# Substitutions in a nanobody against a Mesorhizobium nucleoside-diphosphate kinase

The target was nucleoside-diphosphate kinase from Mesorhizobium, possibly a single domain of it: MNTVPRLTTKDYAILETMLDRCCGRGDPMEPLLRRKLGAALVRFREDIEADVVTLNSRVVFRVDDGAPLTRILVQGEIRALVGMTIPIGVPRGLSMLGHRAGDTVAVAKQDGSAEHLFIEAIAFQPEAAQRRVAHSHVAGRTGAPFLRLVSSSNIPVRPASIPPPAIARNGPDDDPGPSAA

The starting nanobody, numbered sequentially rather than by an antibody scheme: QVQLQESGGGLVQAGGSLRLSCAASGGTFRILAMAWFRQAPGKAREFAAGIFPIDDFTDYEDSVKGRFTISRDNAKNTMYLQMNSLKPEDTAVYYCAALTKKYRDEDNVGESLSYWGKGTQVTVSS

The two are predicted to dock like this:
């Protein structure tokens, strides 16, 4: 059973750009991009559910009941990091984008059969992590928790330009080095 | 601009051990993942081991599981690969790689960028 993908406004715009670059060129990714964009419900980044696969999320998934794999979904072509990343420009990455922990997505293989990716967990979602930082800094910051703002629809329209919740960082002023998350 | 510097390669007898290091420096960045890749003569570069700094989760190619251990030192911004029970088929140039994002990209709109070291030769004699 196919679930409806949920895309942030940023991820939606990135996929539109990818489609524009492959349109009319016979790229096998074109029909997959058209399908994803056509089906998606669009969310502001502040509103995306924490269990949704977004760009730069680290996802734990299984292929056809195999051992768990852990990958970061990335935009660019990063072939040399195949063991750590999965590009959204390949069928496995694109198919998982916008789906939730607990979903299974079907991915066509070269031989015409399908493999099934079970999305087991979202080990890290950037949007959720950003909300946690914003919450920890200000109890009284308005707008941040729920964007009583208003994406005026879940239809894929040109995203309204709204500012992210104001996040002022008055704590430590430097990055914490390589262990920073 | 992230720079990665590998060290610790060399010649070792089969069954021996080596420890590779990769120091990361430069610019303002957040490291999303670090990994070791290797390229044997005449073959494509392939993943060997990786680590995700946020929770120190590690992953390994099947051929090195149990023999290689990836780790990192937060204070030194350095990743390590401890290679034990080395075999001649481990002979390769070993590359450090990092997936980064600019630190303080508050809305996370920046594209992730990959960076590579120049590689260090590991040769395992029979």
């Amino acid at each position: 059973m196919n679930t409806v993908p949920r895309l942030t406004t940023k991820d939606y715009a990135i996929l539109e750009t990818m489609l524009d670059r492959c349109c009319g060129r016979g790229d096998p990714m074109e029909p997959l991009l058209r399908r994803k964009l056509g089906a998606a419900l669009v969310r502001f980044r502040e509103d995306i559910e924490a269990d949704v696969v977004t760009l730069n999320s680290r996802v734990v998934f299984r292929v056809d009941d195999g051992a768990p794999l852990t990958r970061i979904l990335v935009q660019g072509e990063i072939r040399a990091l195949v063991g750590m990343t999965i590009p959204i420009g390949v069928p496995r990455g694109l198919s998982m984008l916008g789906h939730r922990a607990g979903d299974t997505v079907a991915v066509a293989k070269q031989d015409g059969s399908a493999e099934h990716l079970f999305i087991e967990a979202i080990a890290f979602q950037p949007e959720a992590a950003q909300r946690r930082v914003a919450h920890s800094h200000v109890a009284g910051r308005t707008g941040a928790p729920f964007l009583r703002l208003v994406s005026s629809s879940n239809i894929p329209v040109r995203p309204a330009s709204i500012p992210p919740p104001a996040i002022a960082r008055n704590g430590p002023d430097d990055d914490p080095g390589p262990s920073a998350a | 601009q992230v720079q990665l510097q590998e060290s610790g390669g060399g010649l070792v007898q089969a069954g021996g051990s080596l420890r590779l290091s990769c120091a990361a420096s430069g610019g303002t960045f957040r490291i999303l993942a670090m990994a070791w890749f290797r390229q044997a003569p005449g073959k494509a570069r392939e993943f060997a081991a990786g680590i995700f700094p946020i929770d120190d989760f590690t992953d390994y190619e099947d051929s090195v599981k149990g023999r290689f251990t990836i780790s990192r030192d937060n204070a030194k911004n350095t990743m390590y690969l401890q290679m034990n029970s080395l075999k001649p088929e481990d002979t390769a140039v070993y590359y450090c790689a990092a997936l980064t994002k600019k630190y303080r990209d508050e809305d996370n709109v920046g594209e992730s960028l990959s960076y590579w070291g120049k590689g260090t030769q590991v040769t395992v004699s029979s």

All structures and binding effects here are a model's predictions, and experiments might show something different.

## Leucine in place of Ile54

The first design put leucine in place of Ile54, a residue in the nanobody's CDR2 loop that rested against the target's Phe124. Predicted affinity was lower than for the starting sequence, which remained the baseline. The model could not place this variant reliably, so no contacts explained the loss. Since the two side chains are the same size, the difference in branching may have mattered.

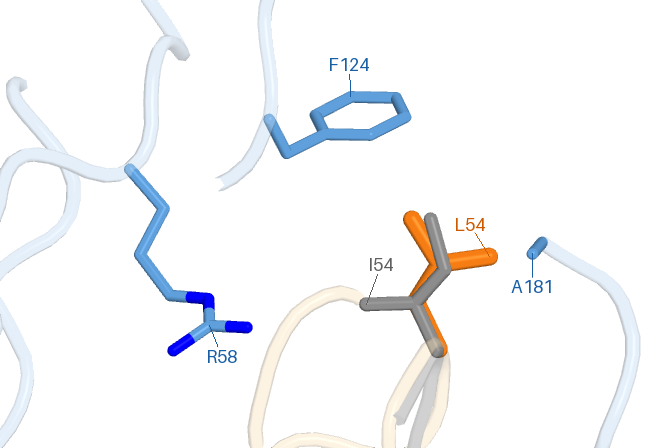
Leucine (orange) in place of Ile54 (gray), overlaid on the baseline pose with target residues Arg58, Phe124 and Ala181 in blue. Each close-up shows one of several predicted models, with close polar atoms joined by dashes; the text counts only contacts that most of the models share.

## Methionine in place of Phe52, asparagine in place of Phe57

Two CDR2 rings were replaced together, Phe52 by methionine and Phe57 by asparagine. Both had touched the target's Arg58 and Thr70, and Phe52 also reached Ile72 and Met84. By the model, this design was far less likely to bind. No dependable binding arrangement emerged. Losing broad aromatic surfaces was a plausible cause, though the effects of the two substitutions could not be separated.

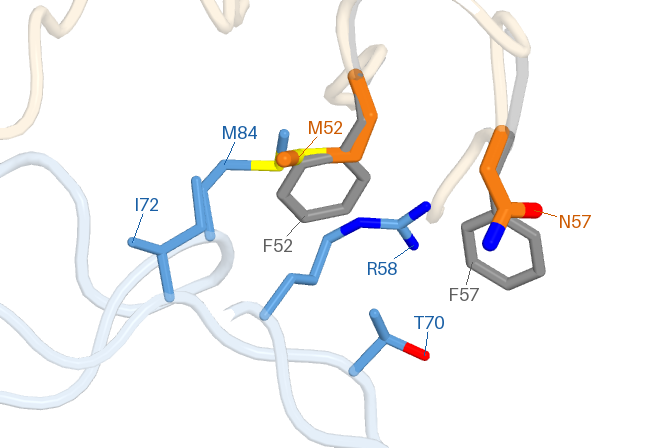
Methionine and asparagine in place of Phe52 and Phe57, overlaid with target Arg58, Thr70, Ile72 and Met84.

## Glutamate in place of Asn108

In CDR3, glutamate replaced Asn108, which had a backbone hydrogen bond to the target's Lys10 and lay against Pro126. Predicted affinity was about the same, and the baseline stood. The nanobody shifted, leaving Glu108 just grazing target Asn56, while its neighbor Asp107 gained a salt bridge to target Lys10. Gains and losses may have cancelled.

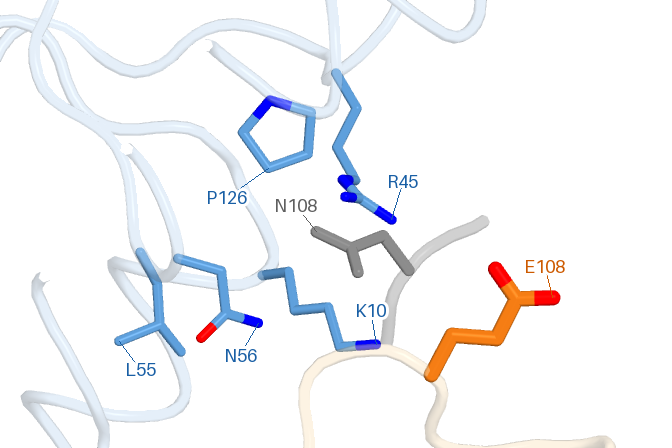
Glutamate in place of Asn108, with target Lys10, Asn56 and Pro126.

## Tyrosine in place of Arg30, histidine in place of Glu111

This design combined tyrosine in place of Arg30, a CDR1 residue with no lasting target contact, and histidine in place of Glu111, a CDR3 residue that touched target Gln75. It was predicted to bind more weakly and was dropped. In the shifted complex, Tyr30 found no stable partner and His111 only brushed Gln75. That looser contact may have contributed, but neither substitution was tested alone.

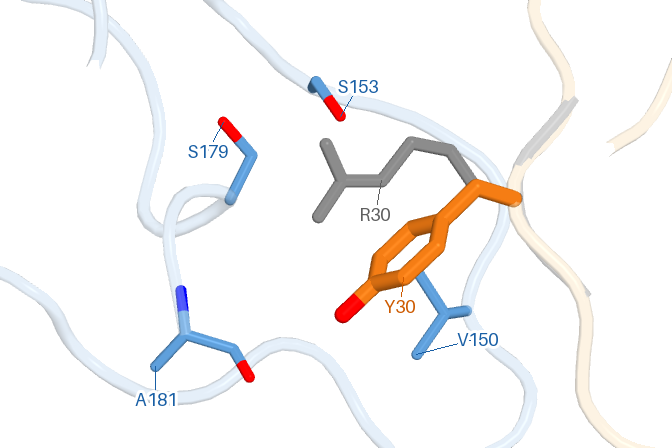
Tyrosine in place of Arg30, with target Val150, Ser153, Ser179 and Ala181.

## Tyrosine in place of Leu32

Leu32 in CDR1, which made only glancing contact with the target's Ile72, became tyrosine. Predicted affinity was much lower. The model gave no trustworthy complex to inspect, though one possibility was that a rigid ring did not fit the space available.

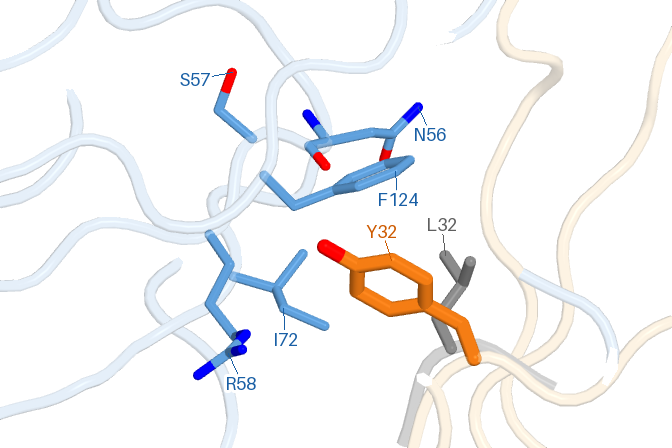
Tyrosine in place of Leu32, overlaid with target Asn56, Ile72 and Phe124.

## Methionine in place of Ala33, histidine in place of Phe52

Methionine replaced Ala33 in CDR1, and histidine replaced Phe52 in CDR2. Both old residues had met the target's Met84, with Phe52 also covering Arg58, Thr70 and Ile72. The model rated the pair far less likely to bind, and the baseline was kept. The binding geometry was uncertain. A smaller, more polar ring could have weakened the packing, or methionine could have crowded it.

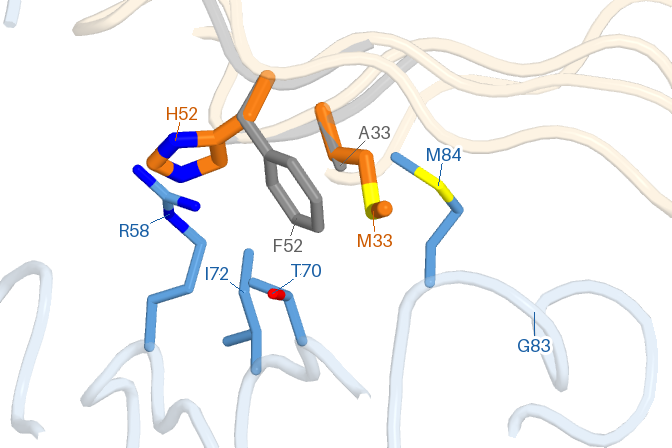
Methionine and histidine in place of Ala33 and Phe52, overlaid with target Arg58, Thr70, Ile72 and Met84.

## Asparagine in place of Ile54, leucine in place of Ser112

Asparagine went in place of Ile54, beside target Phe124, and leucine in place of Ser112, a CDR3 residue hydrogen-bonded to target Asn56. This design was predicted to bind more tightly, and both substitutions entered the baseline.

Asn54 kept the Phe124 contact and added hydrogen bonds to the target's Arg58 and the backbone of Ala123. Leu112 leaned on Asn56 without the former hydrogen bond. As the nanobody shifted, its Val109 and Glu111 lost touch with target Lys10 and Gln75, respectively. An amide can both donate and accept hydrogen bonds, which may have suited the polar groups around position 54, but either substitution could have driven the gain.

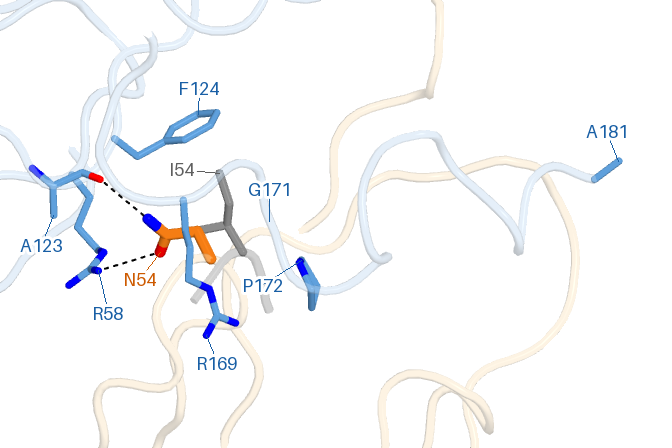
Asparagine in place of Ile54, with target Arg58, Ala123 and Phe124.

## Arginine in place of Leu32

On this baseline, Leu32 still only skimmed the target's Ile72. With arginine in its place, predicted affinity was higher, and the substitution was carried forward.

Arg32 hydrogen-bonded to the backbone of target Asn56 and lay along Ile72 and Phe124. An accompanying shift brought the nanobody's Asn108 against target Pro126. Arginine's flexible stem and polar tip probably let it cover nonpolar surface while reaching the backbone. The stiffer tyrosine may have been unable to do so, although it was tried on an earlier baseline.

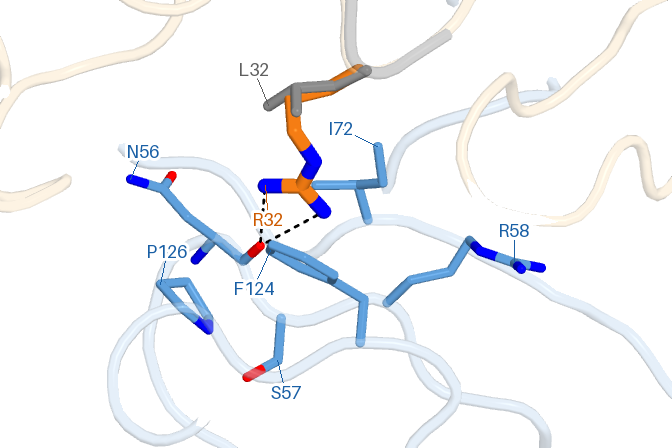
Arginine in place of Leu32, with target Asn56, Ile72 and Phe124.

## Tryptophan in place of Phe52

Tryptophan was substituted for Phe52, the CDR2 ring seated on target Arg58, Thr70, Ile72 and Met84. The nanobody was predicted to bind much more weakly, so phenylalanine stayed. Trp52 still reached Arg58, Ile72 and Met84, but it lost Thr70, and the nanobody adopted a different orientation. The larger ring probably could not be accommodated in the earlier arrangement.

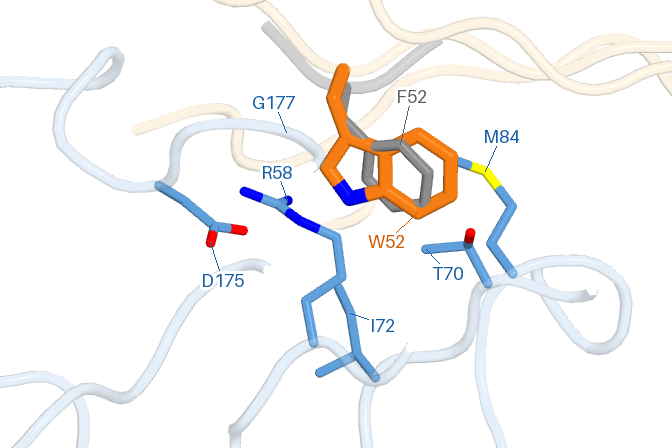
Tryptophan in place of Phe52, with target Arg58, Thr70, Ile72 and Met84.

## Leucine in place of Asn108

Here leucine replaced Asn108, which sat against the target's Pro126. By the model, the design was more likely to bind, and it became the baseline.

Leu108 settled onto Ala129 and Gln130 in a target helix and made a backbone hydrogen bond to Gln130. Nearby, the nanobody's Val109 gained contacts with target Pro126 and Glu127, and its Asp107 exchanged a backbone hydrogen bond to target Arg45 for a salt bridge. A nonpolar side chain seemed to seat the loop against the helix in a way that asparagine and glutamate had not.

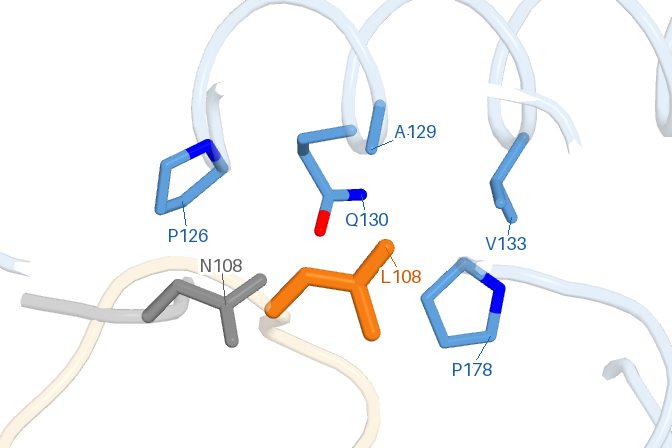
Leucine in place of Asn108, with target Pro126, Ala129 and Gln130.

## Leucine in place of Asp55, phenylalanine in place of Leu99

Asp55 in CDR2, which formed a salt bridge with target Arg58, became leucine. Leu99 in CDR3, which touched target Ile72 and Leu81, became phenylalanine. Predicted affinity was far lower, and neither was kept. The model did not settle on a reliable complex. The lost charge pair, crowding by the new ring, or both could have been responsible.

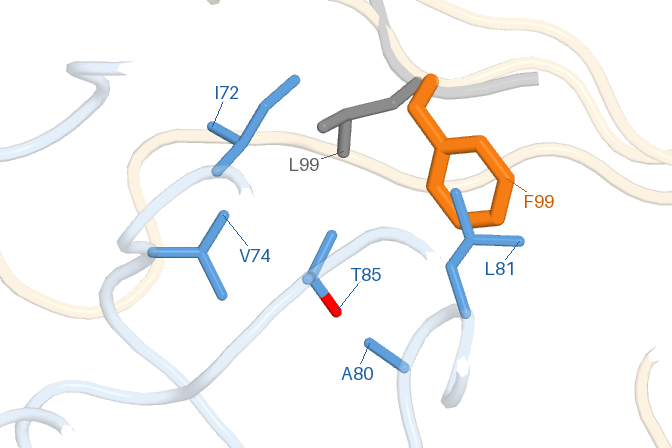
Phenylalanine in place of Leu99, overlaid with target Ile72, Val74 and Leu81.

## Valine in place of Ser114

Valine took the place of Ser114, a CDR3 residue adjoining the target's Leu81. The model found the design about as likely to bind as the baseline, which kept serine. After a shift, Val114 touched target Ile78 as well as Leu81, but the added nonpolar contact apparently counted for little.

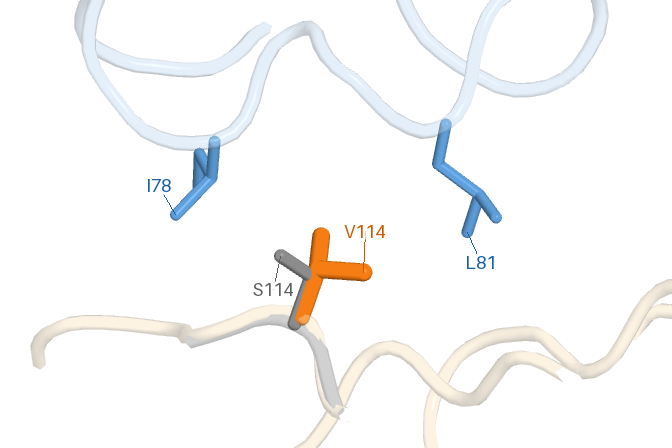
Valine in place of Ser114, with target Ile78 and Leu81.

## Leucine in place of Ile51

Ile51 in CDR2, in marginal contact with the target's Met84, was changed to leucine. Predicted affinity hardly moved, and isoleucine was retained. Although the nanobody shifted, Leu51 was just as loosely engaged with Met84, suggesting that neither side chain contributed much directly.

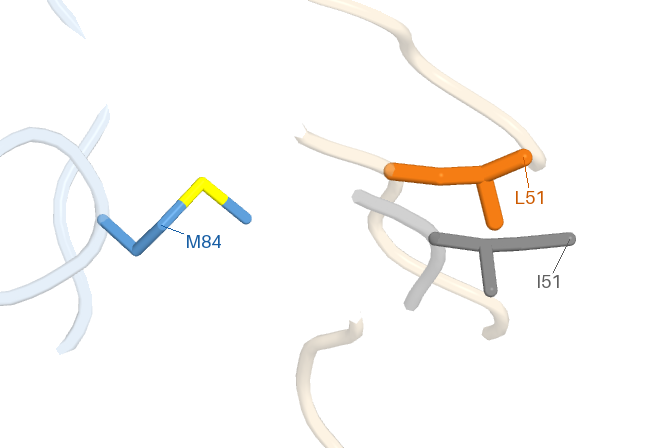
Leucine in place of Ile51, with target Met84.

## Methionine in place of Ala33

This design carried only methionine in place of Ala33, which by now had just faint contact with target Ile72 and Met84. It was predicted to bind about as tightly as the baseline and was not adopted.

Met33 nestled against target Leu81 and Met84, and a shift brought the nanobody's Leu99 onto target Ile78. The contacts did not reveal why this gave no benefit. Still, tolerance of methionine pointed toward His52 as the trouble in the earlier pairing, with the caveat that the baseline had since changed.

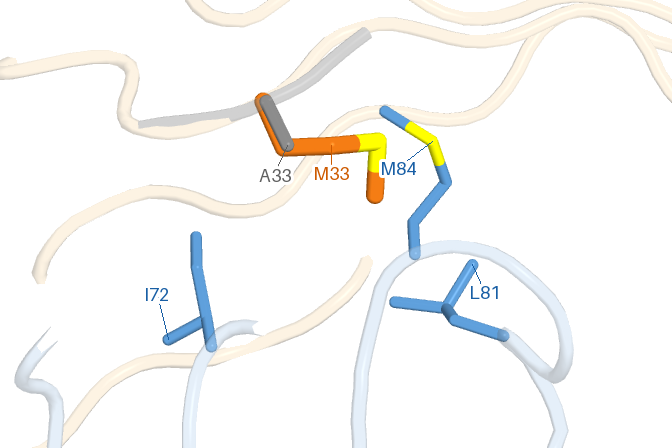
Methionine in place of Ala33, with target Ile72, Leu81 and Met84.

## Tyrosine in place of Asn54, lysine in place of Leu112

Tyrosine replaced Asn54, which hydrogen-bonded to target Arg58 and touched Phe124, while lysine replaced Leu112, next to target Asn56. Binding was predicted to be far weaker, leaving the baseline unchanged. The variant's position on the target was too uncertain to interpret. Extra bulk at 54 and a new charge at 112 were both possible causes.

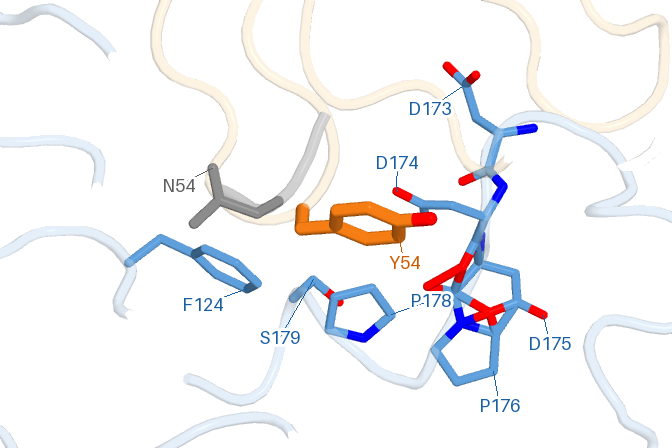
Tyrosine in place of Asn54, overlaid with target Phe124, Asp173, Asp174 and Asp175.

## Tyrosine in place of Asp55

Tyrosine was put in place of Asp55, the salt-bridge partner of the target's Arg58. The design was much less likely to bind, by the model, and was set aside.

Tyr55 made no persistent contact, and neighboring Asn54 lost its hold on target Arg58 and Phe124. The shifted nanobody gained a salt bridge from Asp59 to target Arg71 and a backbone hydrogen bond from Val109 to target Lys10, but these evidently did not compensate. Asp55 probably anchored this stretch of CDR2.

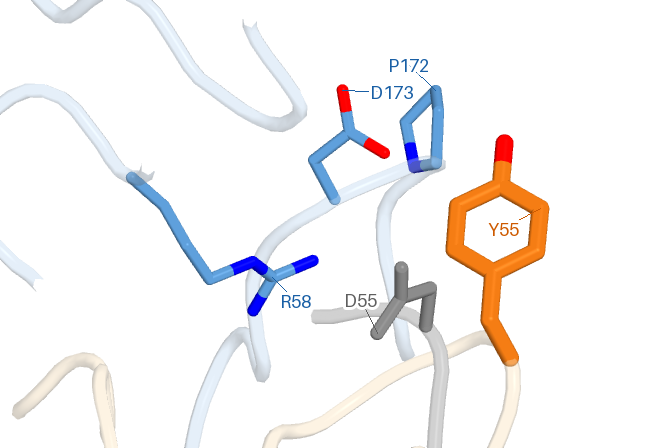
Tyrosine in place of Asp55, with target Arg58, Pro172 and Asp173.

## The final design: Arg32, Asn54, Leu108 and Leu112

The best design had arginine in place of Leu32, asparagine in place of Ile54, and leucine in place of both Asn108 and Ser112. Its predicted affinity was far higher than the starting nanobody's, and its interface was modelled with confidence.

Its sequence: QVQLQESGGGLVQAGGSLRLSCAASGGTFRIRAMAWFRQAPGKAREFAAGIFPNDDFTDYEDSVKGRFTISRDNAKNTMYLQMNSLKPEDTAVYYCAALTKKYRDEDLVGELLSYWGKGTQVTVSS

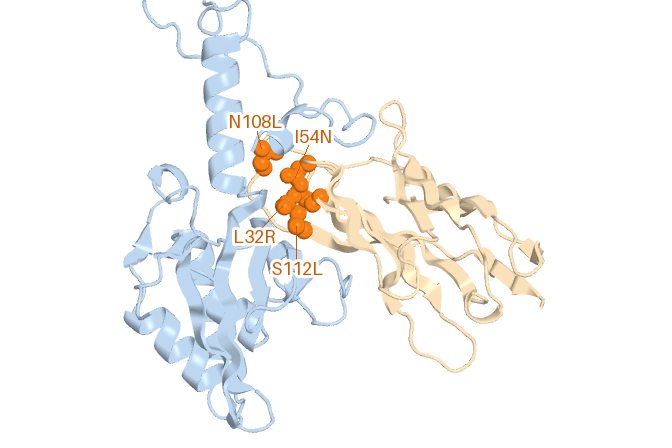
The final complex, with the target pale blue, the nanobody pale orange and the substituted side chains as orange spheres.

## What this target wants from a binder

Around the target's Arg58, the predictions favored a nanobody with phenylalanine at 52, a negatively charged aspartate at 55 and a small hydrogen-bonding asparagine at 54. That asparagine's benefit was seen only together with leucine at 112, which lay against target Asn56. They also favored a long, flexible arginine at 32, reaching the backbone of Asn56, and a nonpolar leucine at 108 against the target helix, beside the salt bridge from Asp107 to target Arg45.

The target's Leu81 and Met84 were covered by largely hydrophobic nanobody residues, including Leu99 and the framework's Ala35, Phe37, Phe47 and Trp116, though those framework positions were never varied. Further nonpolar contact from positions 33 or 114 brought no clear predicted gain.

The predictions argued against tryptophan at 52, tyrosine at 32 or 55, and leucine at 54. Every design that replaced Phe52 or Asp55, alone or in a pair, was predicted to bind far more weakly.